User: The target is the Colicin D immunity protein domain-containing protein from a Deltaproteobacteria bacterium.

Target sequence: MTKRQKECLREYITLLRDFVAGKIDSAAFETSYLKKFKTEETELPEFAFLALDRLFADVDAYCGDINLRPSTLDGIGDEELRTSAKRALSQLAQIA

Starting binder: SEFRERIEKYMEEYKEVEDNLEEAEEVLEKLEELLDEIKAEEEEVEDEDEAEALKEDRIYIMEKIRRVMINLKELRKKKAKEELQ

Backbone model:
């Protein structure tokens, strides 16, 4: 991996660690993760991209405000999101 | 590559309609169909260099699709908030 790719992965790992440790809440994690993923210009190795893309599916489905969740749609809550973040962190830490 | 050019054409189309939820969702569907085409060709190709190029195209279009999906999530939130007024 290039120096830029390693730096990019460290940034994701830091964000994930902060969320898993409870330093930031789910709403802050959602905002930061989606902004970073949306604006990502670094071409990551396939394994890293697929790990982040799998996490994206859960972040995209996350809804922290229960009053905004449609009763007929499956959203995910804080616990499911934290579990997904732990999985992604484990995958990325193996290559960092 | 031929796929890269088609992906970029749809991304230009998306930019023209990005503030219209219905029209942007139609472009997203076109991108998802194109992803399926890339995956299908990737499964059939035997040449290692061609397979690698198709893999790069698949990842590229997936990245573009996710950008559109995130923008549409924000657009849906904005429209829902406006209707509460």
């Amino acid at each position: 991996m290039t120096k830029r790719q390693k730096e990019c992965l460290r940034e994701y790992i830091t964000l994930l660690r902060d969320f898993v440790a409870g330093k930031i809440d789910s709403a802050a994690f959602e905002t930061s993760y989606l902004k970073k993923f949306k604006t990502e210009e670094t071409e990551l190795p396939e394994f890293a991209f697929l790990a982040l893309d799998r996490l994206f599916a859960d972040v995209d489905a996350y809804c922290g405000d229960i009053n905004l969740r449609p009763s007929t749609l499956d959203g995910i809550g804080d616990e499911e999101l934290r579990t997904s973040a732990k999985r992604a962190l484990s995958q990325l830490a193996q290559i960092a | 590559s031929e796929f890269r050019e088609r992906i970029e054409k749809y991304m230009e189309e998306y930019k023209e309609v990005e503030d219209n939820l219905e029209e942007a969702e139609e472009v997203l569907e076109k991108l998802e169909e194109l992803l399926d085409e890339i995956k299908a060709e990737e499964e059939e190709v035997e040449d290692e260099d061609e397979a690698e190029a198709l893999k790069e195209d698949r990842i590229y279009i997936m990245e573009k699709i996710r950008r559109v999906m995130i923008n549409l999530k924000e657009l849906r939130k904005k429209k829902a908030k406006e209707e509460l007024q």

Every structure and effect here is a computed prediction, untested by experiment.

Give me a call on E63D/I70D: keep, cut, or indifferent?

Reply: Cut; predicted binding is far worse. In the starting design, binder E63 rests against target F49, and I70 against target L34, K38 and F56, all from the binder's third helix. The mutant has no reliable docking position. Aspartate probably suits that greasy patch around position 70 badly, though the shorter side chain at 63 may contribute.

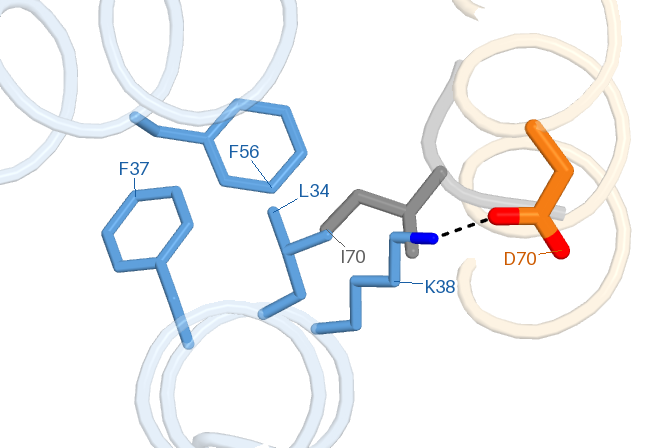
I70D near target L34, F37, K38 and F56, with the old side chain gray, the new one orange and target residues blue. Throughout, dashed lines are the polar contacts of just the one model drawn; only those that persist from model to model count as bonds in the text.

User: True or false: compared with the parent, I59H/R67Y changes binding very little.

Reply: False; modelled binding deteriorates. H59 keeps isoleucine's contact with target F49 and now hydrogen-bonds to target E46. Y67 still touches target K38 but lacks arginine's hydrogen bonds to the K38 and E40 backbone. Binder K55 and R66 also lose their salt bridges, so the losses plausibly outweigh the gain.

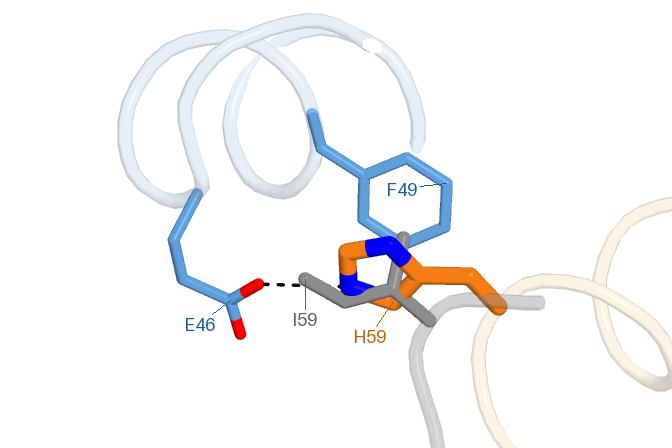
I59H beside target E46 and F49.

User: Predict the consequence of M62I/M69L for target engagement.

Reply: Probably weaker engagement. Binder position 62 still meets target F49, and 69 still meets target F56, so the contacts don't explain it. Flexible methionine may fit these rings better than branched side chains do.

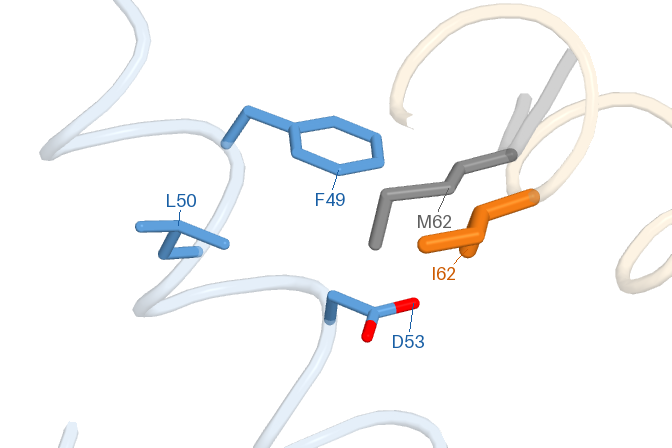
M62I with target F49, L50 and D53.

User: How does E44T/K55M look for binding?

Reply: Promising: predicted binding improves, and this becomes the parent. Binder position 44, on the second helix, has no lasting target contact either way. M55 stays against target E46 but gives up lysine's salt bridge. That charge seems dispensable, although the contacts explain neither the gain nor which mutation supplies it.

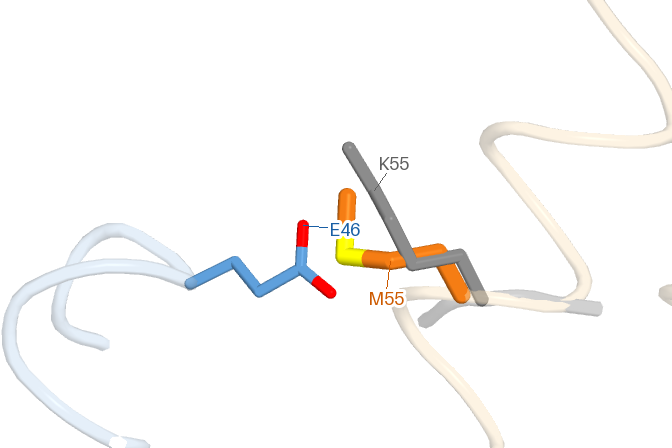
K55M next to target E46.

User: Does I59L/R67K give better affinity than the parent has?

Reply: No, poorer predicted affinity. L59 adds target E46 to isoleucine's contact with F49. K67 still touches target K38, but loses arginine's hydrogen bonds to the K38 and E40 backbone and its salt bridge to target E41. Positive charge alone apparently cannot replace arginine's branched hydrogen-bonding tip.

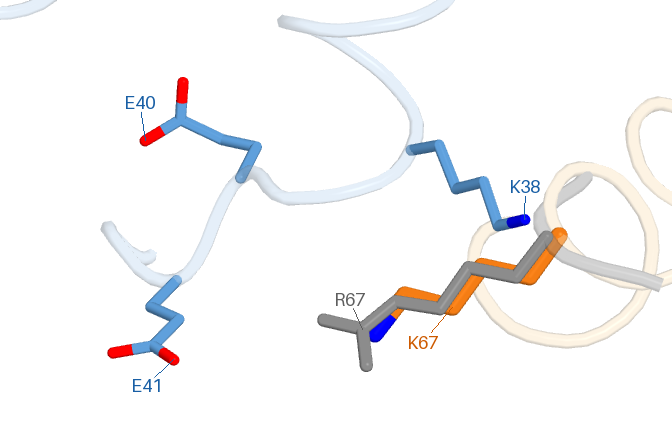
R67K with target K38, E40 and E41.

User: Keep, cut, or indifferent on R58H/K77M?

Reply: Cut; computed binding is much worse, with no dependable pose. In the parent, binder R58 forms a salt bridge with target E46, while K77 only grazes target E30. Shorter, mostly neutral histidine is unlikely to sustain that bridge, which makes it the likelier culprit.

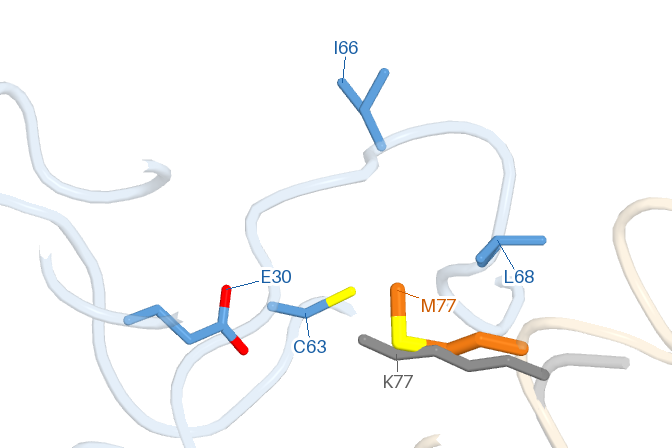
K77M near target E30, C63, I66 and L68.

User: True or false: R67A/K73Q makes little difference to binding.

Reply: False; predicted binding deteriorates sharply, and the mutant's placement is uncertain. Alanine cannot make binder R67's bonds to target K38, E40 and E41. Glutamine removes the charge from K73, which hydrogen-bonds to the target D60 backbone. Either change could matter on this acidic surface.

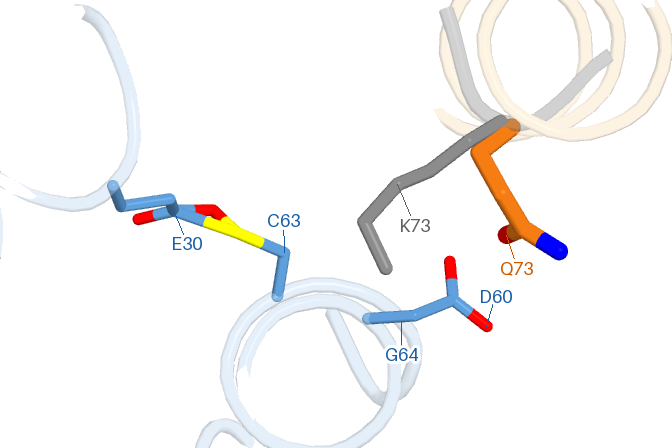
K73Q laid onto the parent's pose, near target E30, D60, C63 and G64.

User: What do you predict E63L/R66A does to engagement?

Reply: Probably stronger engagement, so both mutations carry forward. L63 reaches target F37 as well as F49, which glutamate already touched. A66 retains arginine's contacts with target F37 and F56 while giving up the salt bridge to D53. Binder K73 also gains a hydrogen bond to the target Y62 backbone. Replacing charges with compact nonpolar groups may suit this aromatic patch, but the mutations aren't tested separately.

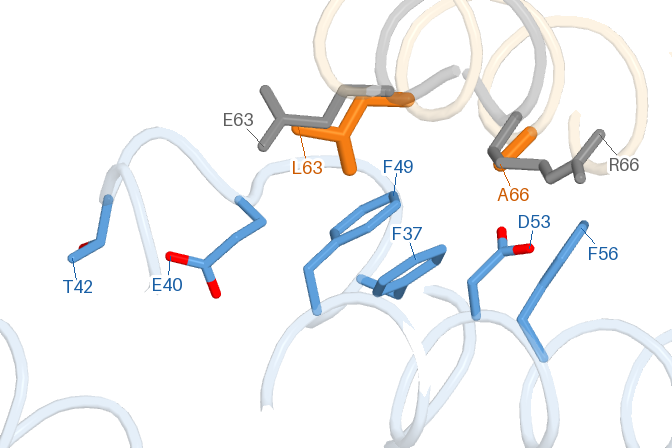
R66A and E63L among target F37, F49, D53 and F56.

User: How does I59T/E74D look?

Reply: Poor; modelled binding falls steeply. T59 keeps isoleucine's contact with target F49 but no longer reaches E46. D74 loses glutamate's faint touch on target K38. The smaller, more polar threonine probably covers its site less well.

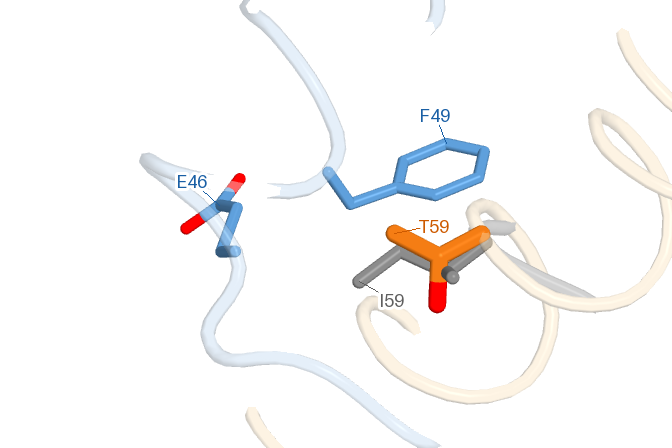
I59T beside target E46 and F49.

User: Does I70E/E74Q beat the parent's affinity?

Reply: No, predicted affinity is far poorer, and no clear binding mode emerges. Binder E74 is only marginally in contact with target K38, whereas I70 nestles among target L34, K38 and F56. As with aspartate, placing an acid there is probably costly.

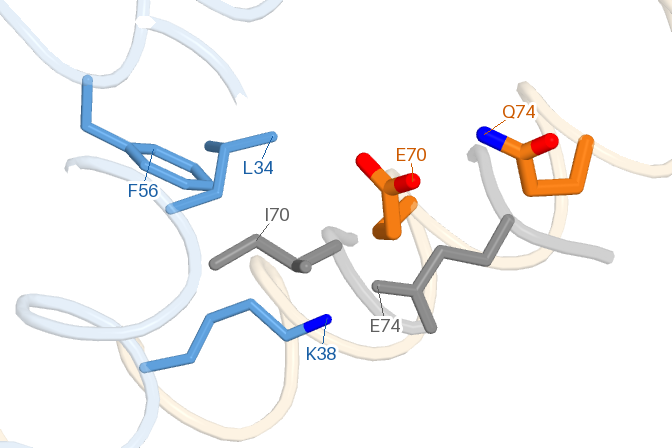
I70E and E74Q with target L34, K38 and F56.

User: What's your call on M69V/E74W?

Reply: Cut; binding is expected to worsen. V69 touches target F56 as methionine does, and W74 trades a glancing contact with target K38 for one with L34. Binder K73 gains a salt bridge to target D60 but loses its Y62 backbone bond. The cause is unclear, though tryptophan's bulk buys little contact.

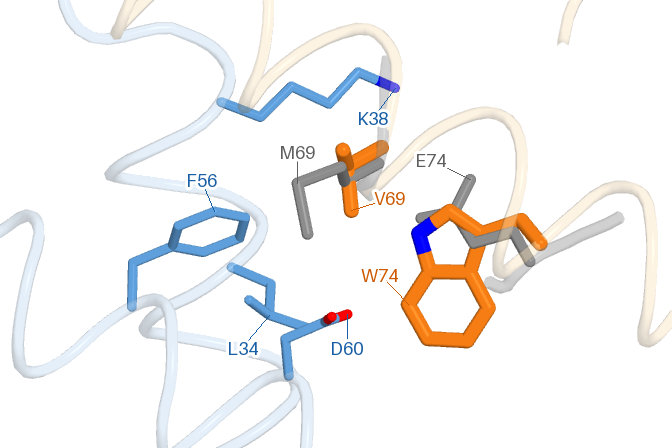
M69V and E74W near target L34, K38, F56 and D60.

User: True or false: I59V/K73L leaves binding nearly unchanged.

Reply: False; predicted binding drops heavily, without a trustworthy pose. Valine shortens the side chain lying against target E46 and F49. In this parent, binder K73 touches target L34, forms a salt bridge with E30 and hydrogen-bonds to the D60 and Y62 backbone. Leucine can supply none of those polar interactions.

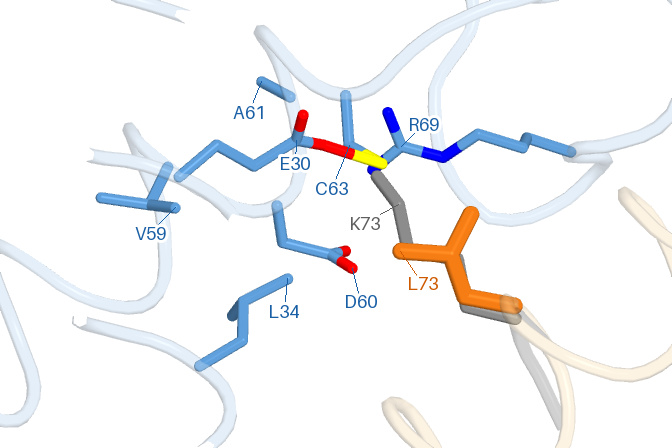
K73L near target E30, L34, V59 and D60.

User: Predict the effect of E29A/I61A on engagement.

Reply: Probably no change in engagement, and the parent stays. Neither binder position, 29 on the second helix or 61 on the third, contacts the target consistently before or after, which likely explains the tolerance.

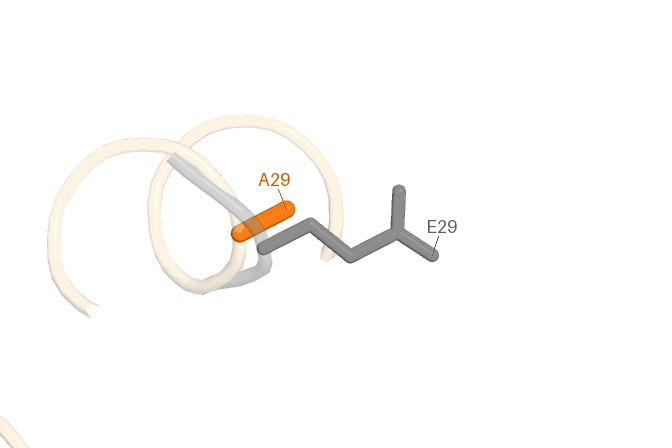
E29A, with no target residue close enough to draw.

User: And how does M69Q/I70M look for binding?

Reply: Poor; computed binding is much weaker, and the complex is uncertain. Binder M69 and I70 both lean on target F56, with I70 also meeting L34 and K38. Glutamine brings polarity to that ring, while methionine at 70 changes the shape. Either could spoil the fit.

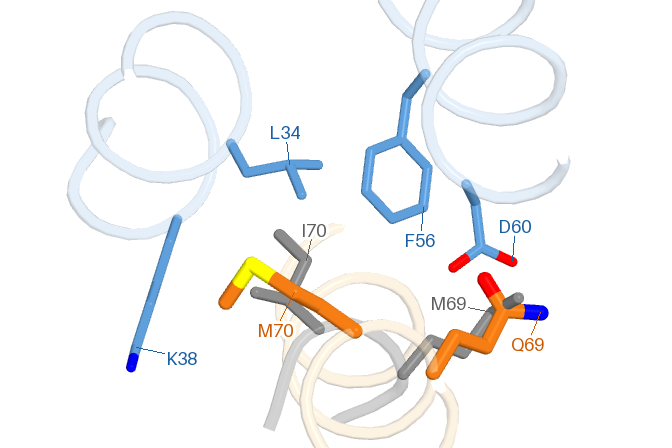
I70M and M69Q with target L34, K38, F56 and D60.

User: Does M62V/A66L improve on the parent's affinity?

Reply: No, far poorer predicted affinity, with no settled pose. Binder M62 spans target F49 and D53, and A66 sits against target F37 and F56. Valine may fall short, or leucine may crowd the rings. Since the starting design accommodates arginine at 66, size alone is an incomplete explanation.

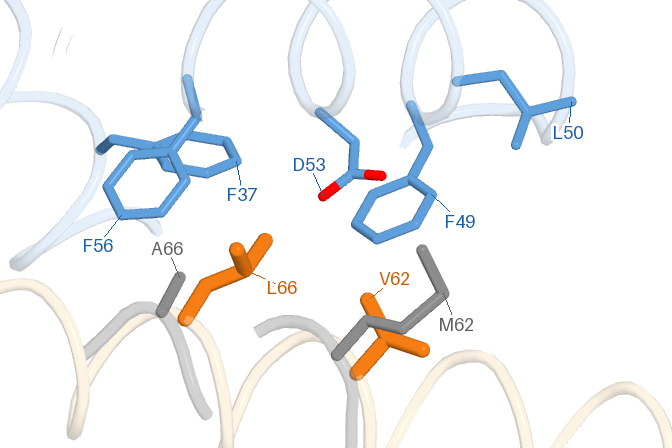
A66L and M62V among target F37, F49, D53 and F56.

User: Is M62W/R67E a keep, a cut, or indifferent?

Reply: Cut; predicted binding is far weaker, and the mutant cannot be placed reliably. Tryptophan may be too bulky for methionine's spot by target F49 and D53. Glutamate cannot donate arginine's hydrogen bond to the target K38 backbone, and it brings negative charge near target E40.

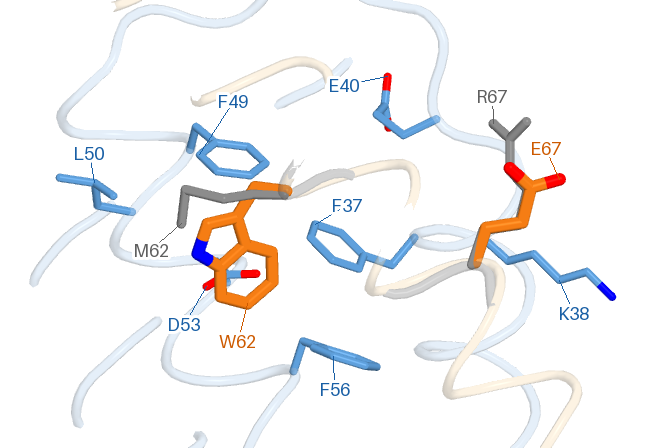
M62W and R67E laid onto the parent's pose, near target K38, E40, F49 and D53.

User: True or false: I59L/L63Q has little effect on binding.

Reply: False; modelled binding improves, making this the parent. L59 touches target E46 and F49, as isoleucine does. Q63 keeps leucine's F49 contact and exchanges nonpolar contact with target F37 for hydrogen bonds to the F37 and K38 backbone. These may outweigh what binder K73 loses at target L34 and Y62, and K77 at E30. I59L's presence here also suggests that R67K is the liability in their earlier pairing.

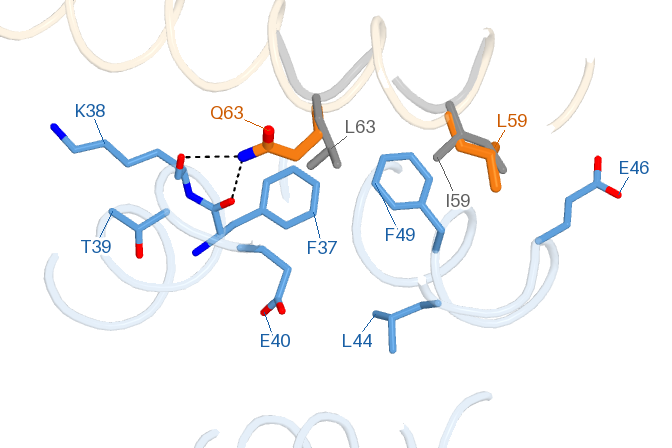
L63Q and I59L with target F37, K38, E46 and F49.

User: Predict the consequence of L59A/Q63I for engagement.

Reply: Probably much weaker engagement. A59 retains target F49 but loses E46. I63 touches target F37 and F49 but cannot make glutamine's backbone hydrogen bonds. Binder K73 gains bonds to the target V59 and Y62 backbone, apparently too little to compensate.

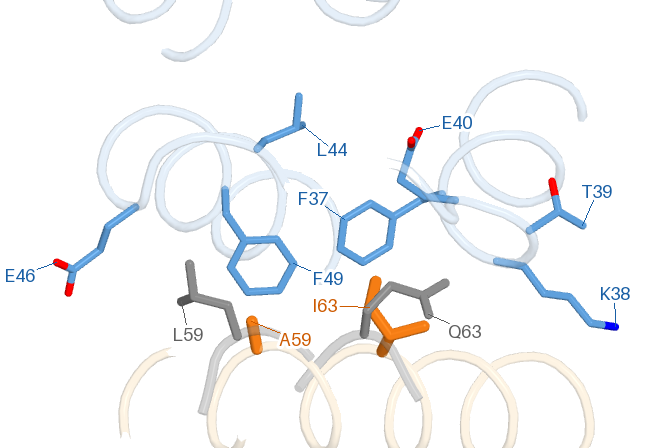
Q63I and L59A with target F37, K38, E46 and F49.

User: Which design comes out best, and what does this target want?

Reply: The I59L/L63Q mutant, which carries E44T/K55M/I59L/E63Q/R66A relative to the start. Its predicted binding is far better than the starting design's, and its interface is modelled confidently.

Final binder: SEFRERIEKYMEEYKEVEDNLEEAEEVLEKLEELLDEIKAEEETVEDEDEAEALMEDRLYIMQKIARVMINLKELRKKKAKEELQ

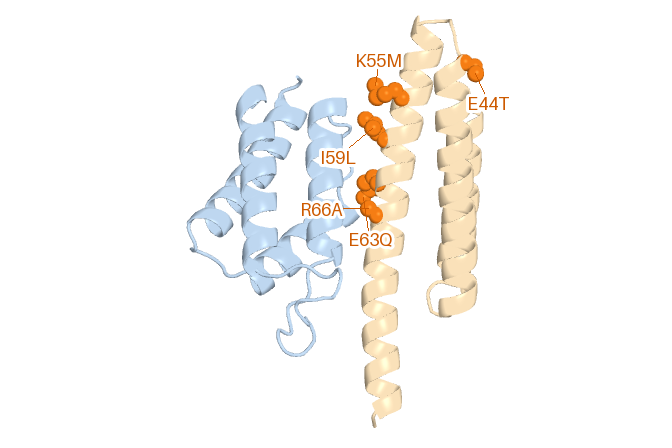
The final complex, with the target pale blue, the binder pale orange and side chains that differ from the start as orange spheres.

The predictions favor a third helix that lays nonpolar side chains across target F37, F49 and F56: leucine or isoleucine at binder position 59, methionine at 62 and 69, alanine at 66 and isoleucine at 70. Binder M55 rests against target E46.

Around that core, they favor specific polar partners. Binder R58 pairs with target E46, Q63 bonds to the target F37 and K38 backbone, R67 and N71 bond to target K38, and K73 engages target E30 and the D60 backbone. The salt bridges from binder positions 55 and 66 appear expendable.

They disfavor acids at binder position 70, small residues at 59, leucine at 66, and replacing R58, M62, R67, M69 or K73. Because every mutant changes a pair of residues, each single-position preference remains an inference.